# Designing a minibinder against ribosomal protein bL25

The target is large ribosomal subunit protein bL25 from Acetobacteraceae, or possibly one domain of it: MAAKKFVELNVEMRAKAGKGAARATRREGLVPGVVYGGKSEPVMIAIDPRLIMRELHGSWRSQLYQILVDGKKTSVALMRSVQMHPVTDRPLHVDFQRMVAGQHIRVEIPVHFIGEDECPGFKRDGVLNTVYHSVEINCDVDHIPEAFVADLTGLDIHDTISWSQLKGTENVTHTNQNEEDFVIASISAPTIAVEVEDEAAEGAEGETAEAATEAAASEE

The starting binder is a 64-residue minibinder: GKEEELLREFREALEEAKRKPGGDYDDFWEIFIEFLRKNPELFEKLREIMMEEYREYLERRRRQ

Predicted complex (target, then binder):
């Protein structure tokens, strides 16, 4: 049961800490990395780039990984960053932070929006302006939320939805230092209505031009 | 304080890596790992600085 909770990643330990060890690892076709955190010293690793690229397509920022060294389970970690080569888009380095039971960690949790069909603002062709597609929180490593839910039901143009209105935020604390109850999203004046008004203004420019022509003819 | 001085020392070490003939990302990484081992709590700050300096280094090389 616990194994289904963690994605397993096989890595090779790199005991040698000489100059150019990272270059040597890449010459072998592997990605150098580090496993840090907990009460242990950082451990240098090498990992198959195909495993990294596979995980980058998913929710890797909140996914816990079981690190396997020579096939043996060692520690559970979050993948904190992957440095990509700016030209080739291949991973240069990967960083894993070890998790300790009961530890509070910072993770980025996505926000899902529901209730669009029951949103008066959308019925008036309003547009959702999303300020935060995800929120960084501080939570217990054992209780990482899958997602927060922003219910748009009943919101009209110029209404907002804030952190306190999200579902799934019990027992977690956001890390936004600027505001305790910050805006997640808002509903803005209709872009379609503006485009229709511009198209109607183009057609109304025909009518307005007719009126302006009539006014200009009257003045003449 | 001690953190600011450490980060300054880190930036200076990265500047030396920028001056090496044929220097690349691995030179930056090795320095990063040295500082990380002594200061594991500063991982995010050290990584951010290293990436900033590496991007600046790449821009400088393109202009040459």
């Amino acid at each position: 049961m616990a194994a289904k909770k963690f994605v397993e990643l096989n890595v090779e330990m790199r005991a040698k800490a000489g100059k150019g060890a990272a270059r040597a690892t890449r010459r072998e076709g592997l990605v150098p990395g580090v496993v840090y955190g907990g009460k242990s010293e950082p451990v240098m690793i090498a990992i198959d780039p195909r495993l990294i690229m596979r995980e980058l397509h998913g929710s890797w920022r909140s996914q816990l990984y079981q690190i396997l060294v020579d096939g043996k389970k060692t520690s559970v970690a979050l993948m904190r960053s992957v440095q990509m080569h700016p030209v080739t888009d291949r991973p240069l380095h990967v960083d894993f932070q070890r998790m300790v039971a009961g530890q509070h960690i910072r993770v980025e949790i996505p926000v899902h929006f529901i209730g669009e069909d029951e949103c008066p603002g959308f019925k008036r062709d309003g547009v959702l302006n999303t300020v935060y597609h995800s929120v960084e929180i501080n939570c217990d490593v054992d209780h990482i939320p899958e997602a927060f839910v922003a219910d748009l039901t009943g919101l009209d143009i110029h209404d907002t939805i804030s952190w306190s209105q999200l579902k799934g935020t019990e027992n977690v604390t956001h890390t936004n230092q600027n505001e305790e109850d910050f805006v997640i999203a808002s509903i803005s004046a209709p872009t379609i209505a503006v485009e229709v008004e511009d198209e109607a203004a183009e057609g109304a420019e025909g009518e307005t031009a007719e009126a302006a022509t009539e006014a200009a003819a009257s003045e003449e | 304080g001690k953190e600011e001085e450490l980060l300054r020392e880190f930036r200076e070490a990265l500047e030396e890596a920028k001056r090496k003939p044929g220097g690349d990302y691995d030179d930056f990484w090795e320095i990063f790992i040295e500082f990380l081992r002594k200061n594991p709590e500063l991982f995010e700050k050290l990584r951010e600085i290293m990436m900033e300096e590496y991007r600046e280094y790449l821009e400088r090389r393109r202009r040459q």

The site on the target includes strands bearing V34, Y36, M44, R80, S81, Q83, H93, D95, Q97 and R106, a helix bearing A22, R23 and R26, and loops around K16 to G20 and G38 to P42. All structures and binding effects here are computed, not measured, and may be mistaken.

Each trial modifies the baseline, the best design so far. Initially this is the starting binder, which cannot be placed reliably on the target. Residues belong to the binder unless identified as the target's.

## 1. E30Y

E30Y, in helix 2, reduces predicted binding. An acid gives way to an aromatic ring, but neither version docks reliably, so contacts cannot explain the loss.

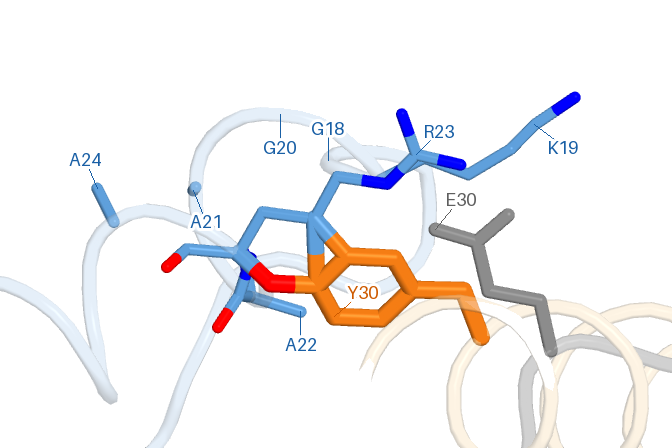
E30Y near target G18 to A24, with the old side chain gray, the new one orange and target residues blue. Here and below, any dashes link polar atoms that lie close in one sampled model; only those that persist from model to model count as bonds in the text.

## 2. Y25V

With Y25V, also in helix 2, predicted binding is essentially unchanged. Trading the ring for a small branched side chain leaves the placement uncertain, and the baseline stays.

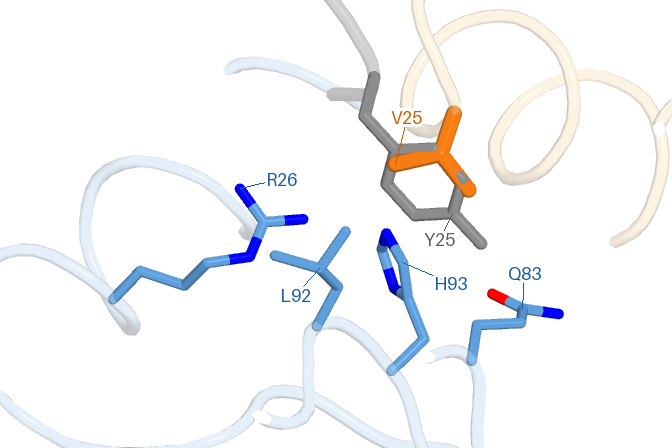
Y25V with target R26, Q83, L92 and H93.

## 3. D26W, W29N and F43N

Combining D26W and W29N in helix 2 with F43N in helix 3 reduces predicted binding. One aromatic group is added and two become polar amides, but there is no dependable interface to show which matters.

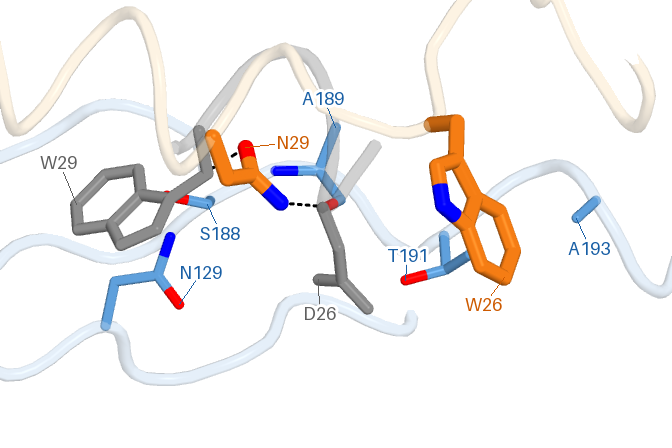
D26W and W29N near target N129, S188, A189, T191 and A193, with the old binder laid onto the new pose.

## 4. E30R, M51H and Y54L

The variant carrying E30R, M51H and Y54L is predicted to bind more weakly. It reverses a charge on helix 2 and alters two side chains on helix 3. Docking is still unresolved, as is the cause.

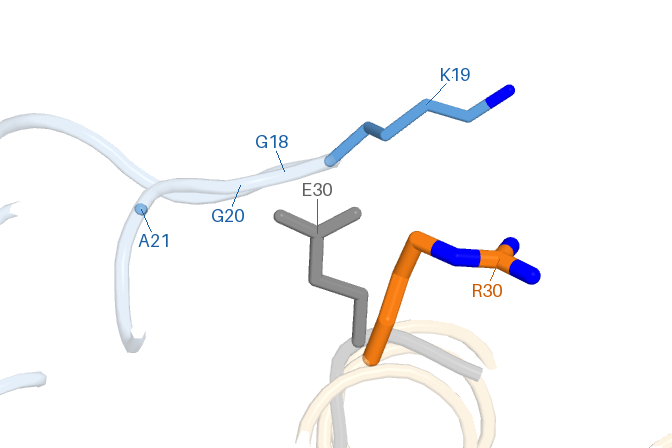
E30R beside target G18, K19, G20 and A21.

## 5. F43M

F43M improves predicted binding. The binder now takes a defined position, with M43 resting against target Y36 and G37. A slimmer, flexible side chain may fit where the rigid ring could not. M43 enters the baseline.

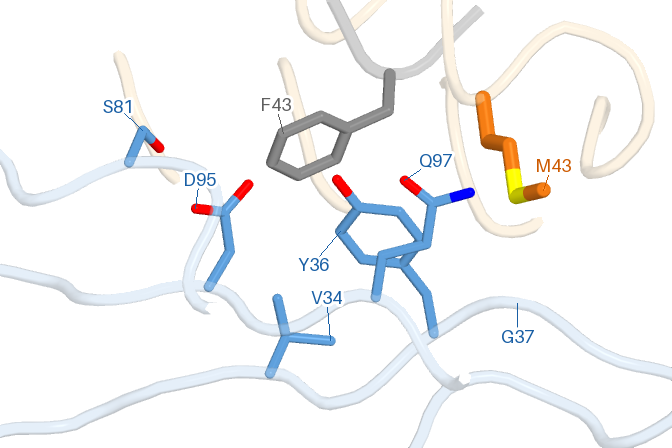
F43M with target V34, Y36, G37, S81, D95 and Q97.

## 6. W29M, I33L and R47K

Predicted binding falls sharply with W29M, I33L and R47K. In the baseline, W29 covers a broad target patch including V34, M44 and H93, I33 meets target V34 and M44, and R47 lies against target R80. The variant no longer docks reliably. Losing the large ring is a plausible cause, but the three effects cannot be separated.

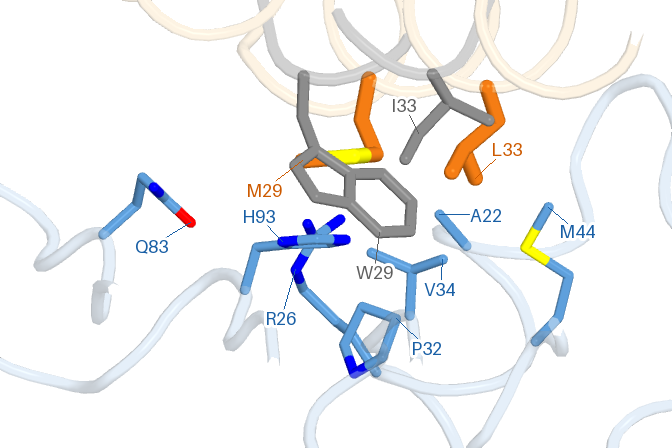
W29M and I33L with target A22, R26, P32, V34, M44, Q83 and H93.

## 7. R47Y

R47Y greatly reduces predicted binding. R47, in helix 3, sits close to the like charge of target R80, yet replacing it with neutral tyrosine costs the binder its defined position. Removing the charge is not enough, and this ring may be a poor fit.

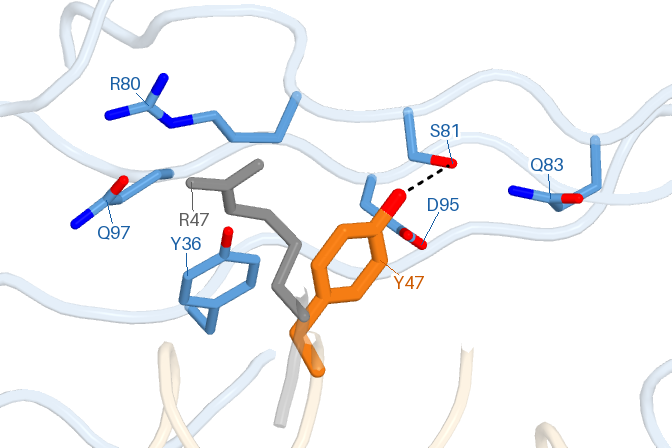
R47Y with target Y36, R80, S81, Q83, D95 and Q97.

## 8. M43G

The M43G variant is predicted to bind much more tightly. Where methionine leaned on target Y36 and G37, glycine only grazes Y36. Elsewhere, Y25 moves from target P86 to Q83 and H93, and E30 gains a hydrogen bond to the target's G18 backbone, though W29 and Y54 each give up a contact.

The progression from phenylalanine through methionine to glycine suggests that bulk here keeps the binder from seating well. G43 is carried forward.

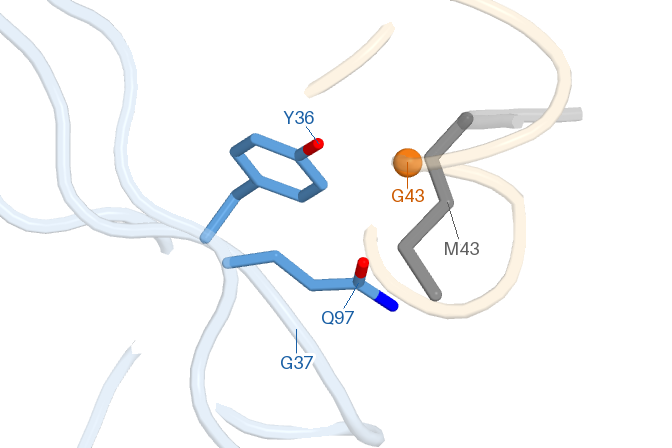
M43G with target Y36, G37 and Q97.

## 9. Y25S, W29F and E48D

Y25S, W29F and E48D together leave predicted binding about the same. S25 loses tyrosine's packing against target Q83 and H93. F29 keeps target H93 but loses tryptophan's wider coverage and its hydrogen bond to target D95. D48 preserves the salt bridge to target R106, and E44 gains one to the same arginine, perhaps compensating. The baseline is retained.

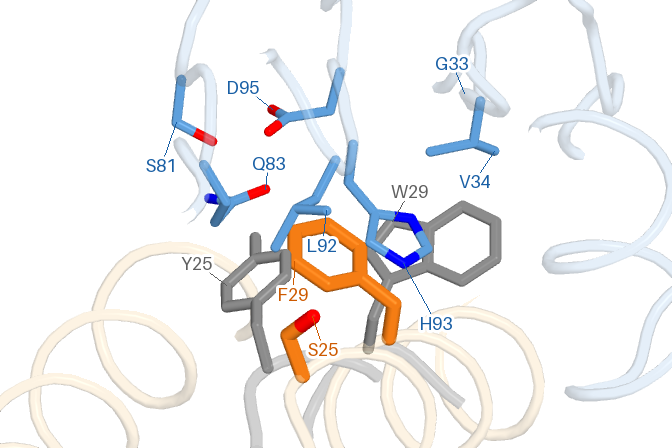
W29F and Y25S with target G33, V34, S81, Q83, L92, H93 and D95.

## 10. E30Y

On this baseline, E30Y reduces predicted binding. Tyrosine lies against target A17 and G18 but loses glutamate's hydrogen bond to the G18 backbone. Y25 also slips from target Q83 and H93 back to P86. The ring may be nudging the binder into a less favorable position.

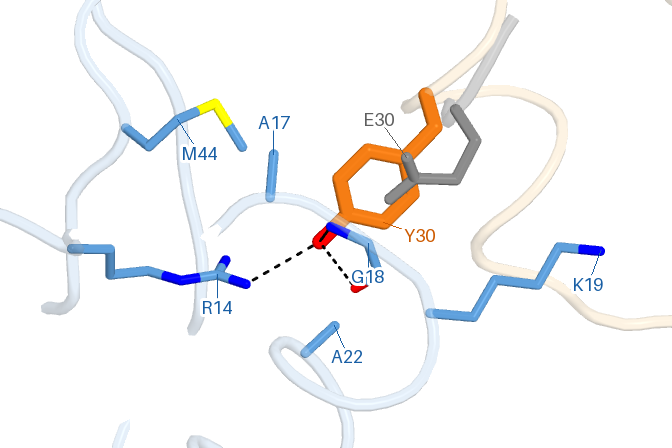
E30Y with target R14, A17, G18, K19, A22 and M44.

## 11. R47H

Predicted binding is improved by R47H. Arginine hydrogen-bonded to target Y36 and S81 while crowding the positive R80. Histidine still packs against target Y36 and R80, and hydrogen-bonds to Y36 and D95. Compact and largely uncharged, it probably eases repulsion while fitting better than tyrosine.

Y25 gains a hydrogen bond to target S81. E30 loses its bond to target G18, so that bond appears dispensable. H47 joins the baseline.

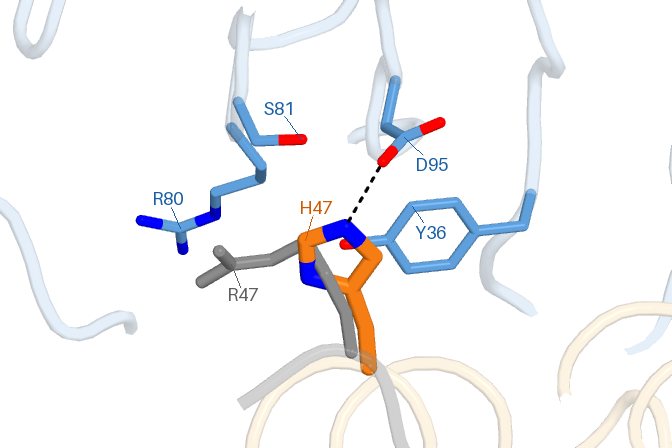
R47H with target Y36, R80, S81 and D95.

## 12. K20R, E30R and H47K

With K20R, E30R and H47K, the binder is predicted to bind far more weakly. It can no longer be placed with confidence. Previously, loop residue K20 and E30 lay near target K19, and H47 bonded to target Y36 and D95. Added positive charge near target K19 and R80 could be responsible, though no substitution is isolated.

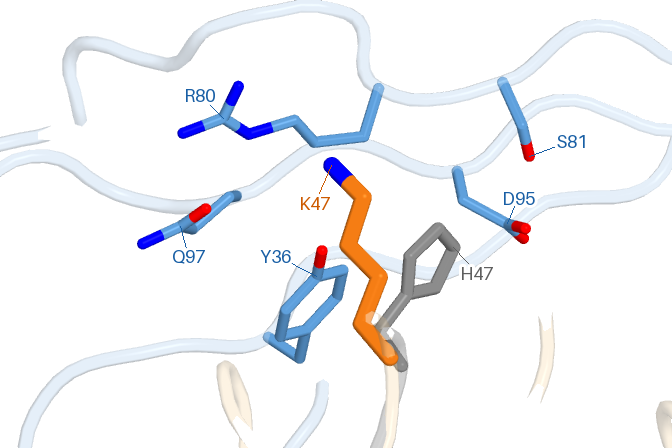
H47K with target Y36, R80, S81, D95 and Q97, the variant laid onto the earlier design's pose.

## 13. Y25N, W29T and G43D

Y25N, W29T and G43D bring a large drop in predicted binding. The binder shifts, and positions 25 and 29 both lose hydrogen bonds to target D95. New bonds form, from N25 to target R26, T29 to target H93 and D43 to target Q97, without making up the loss. Shrinking both rings and filling the space at 43 may each contribute.

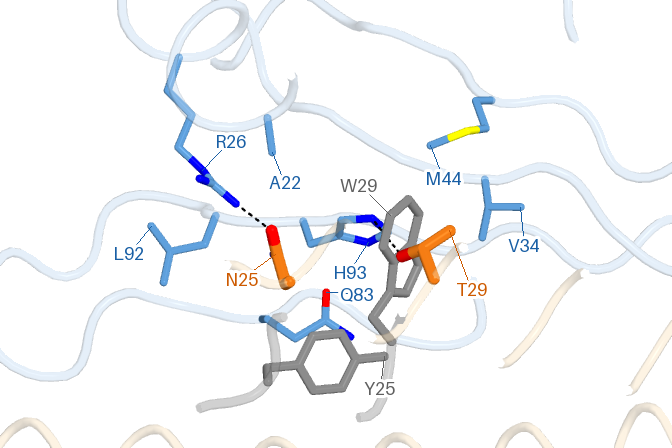
W29T and Y25N with target A22, R26, V34, M44, Q83, L92 and H93.

## 14. R37L

R37L, in helix 2, reduces predicted binding. Arginine only brushed target A15, A17, P42 and M44, whereas leucine packs against P42. However, Y25 loses its hydrogen bond to target S81, and H47 trades target Y36 for S81. These mixed changes do not clearly explain the decline.

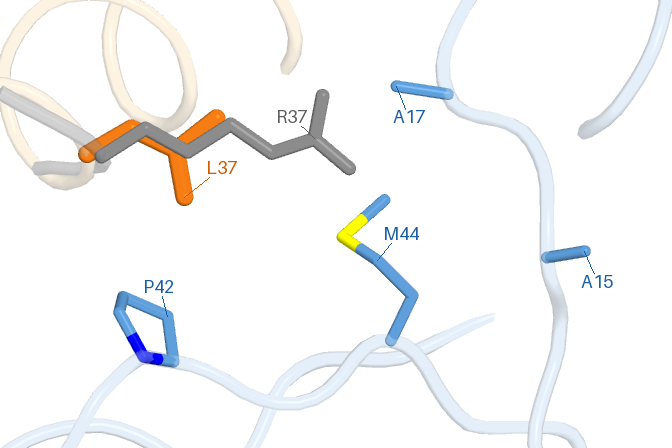
R37L with target A15, A17, P42 and M44.

## 15. Y25D, R37E and E48D

The combination of Y25D, R37E and E48D is predicted to bind more tightly. E37 packs against target P42, as leucine did, and also forms a salt bridge with target K16. D48 keeps its bridge to target R106, and E44 adds one.

D25 makes no lasting contact, giving up tyrosine's packing and hydrogen bonds, while W29 moves from target V34 and M44 toward Q83 and D95. A better charge match to this basic site is a reasonable explanation, but no single substitution can take the credit. All three are kept.

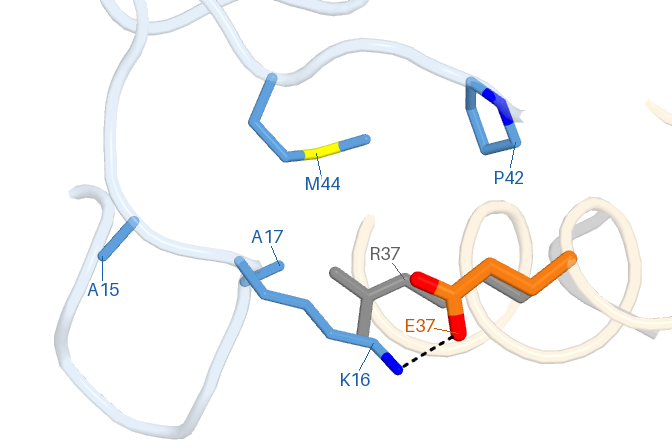
R37E with target A15, K16, A17, P42 and M44.

## 16. D24N, E41I and Y54V

Predicted binding is reduced by D24N, E41I and Y54V. Neutralizing loop residue D24 removes its salt bridge to target R23, and V54 scarcely reaches target Q83, which tyrosine packed against. In another loop, I41 meets target K39, where glutamate only skimmed target G38. The losses seem to outweigh this gain, and the baseline stands.

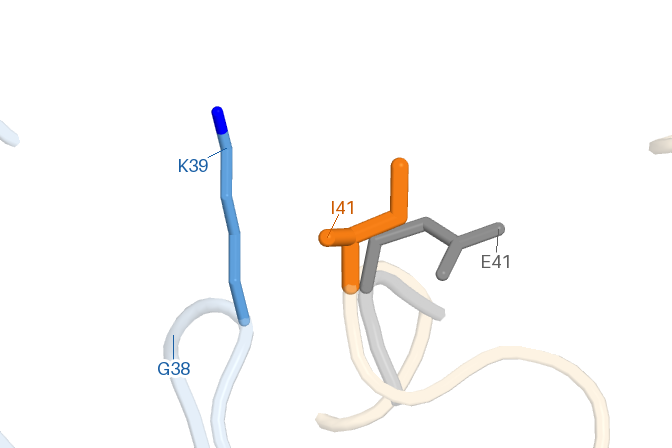
E41I with target G38 and K39.

## What this target wants

The best design comes from trial 15. It carries Y25D, R37E, F43G, R47H and E48D, and is predicted to bind much more tightly than the start, with a confidently modelled interface.

Its sequence is: GKEEELLREFREALEEAKRKPGGDDDDFWEIFIEFLEKNPELGEKLHDIMMEEYREYLERRRRQ

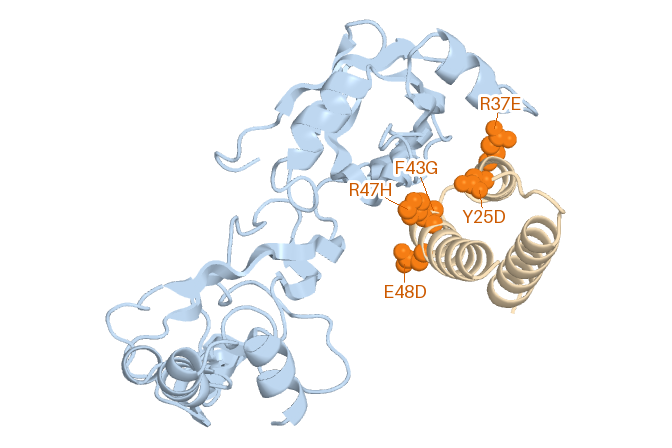
The final complex, with the target pale blue, the binder pale orange and side chains that differ from the start as orange spheres.

The predictions favor a central patch of close packing and hydrogen bonds. F32 and L36 rest on target Y36, I33 on target M44, M51 on target S81 and Y54 on target Q83. W29 spans target Q83, H93 and D95, and an aromatic residue seems preferable there, although it was only ever changed alongside other positions.

The clearest evidence favors glycine at 43, apparently leaving room beside target Y36, and histidine at 47, which bonds to target S81 and D95 in the final model.

Around this center, the predictions favor acids facing the target's basic residues: D24 with R23, D26 with R26, E37 with K16, and both E44 and D48 with R106. Position 25 does not appear to need its ring.

They disfavor bulk at 43, tyrosine at 30 or 47, leucine at 37 and, less certainly, added positive charge near target K19 and R80.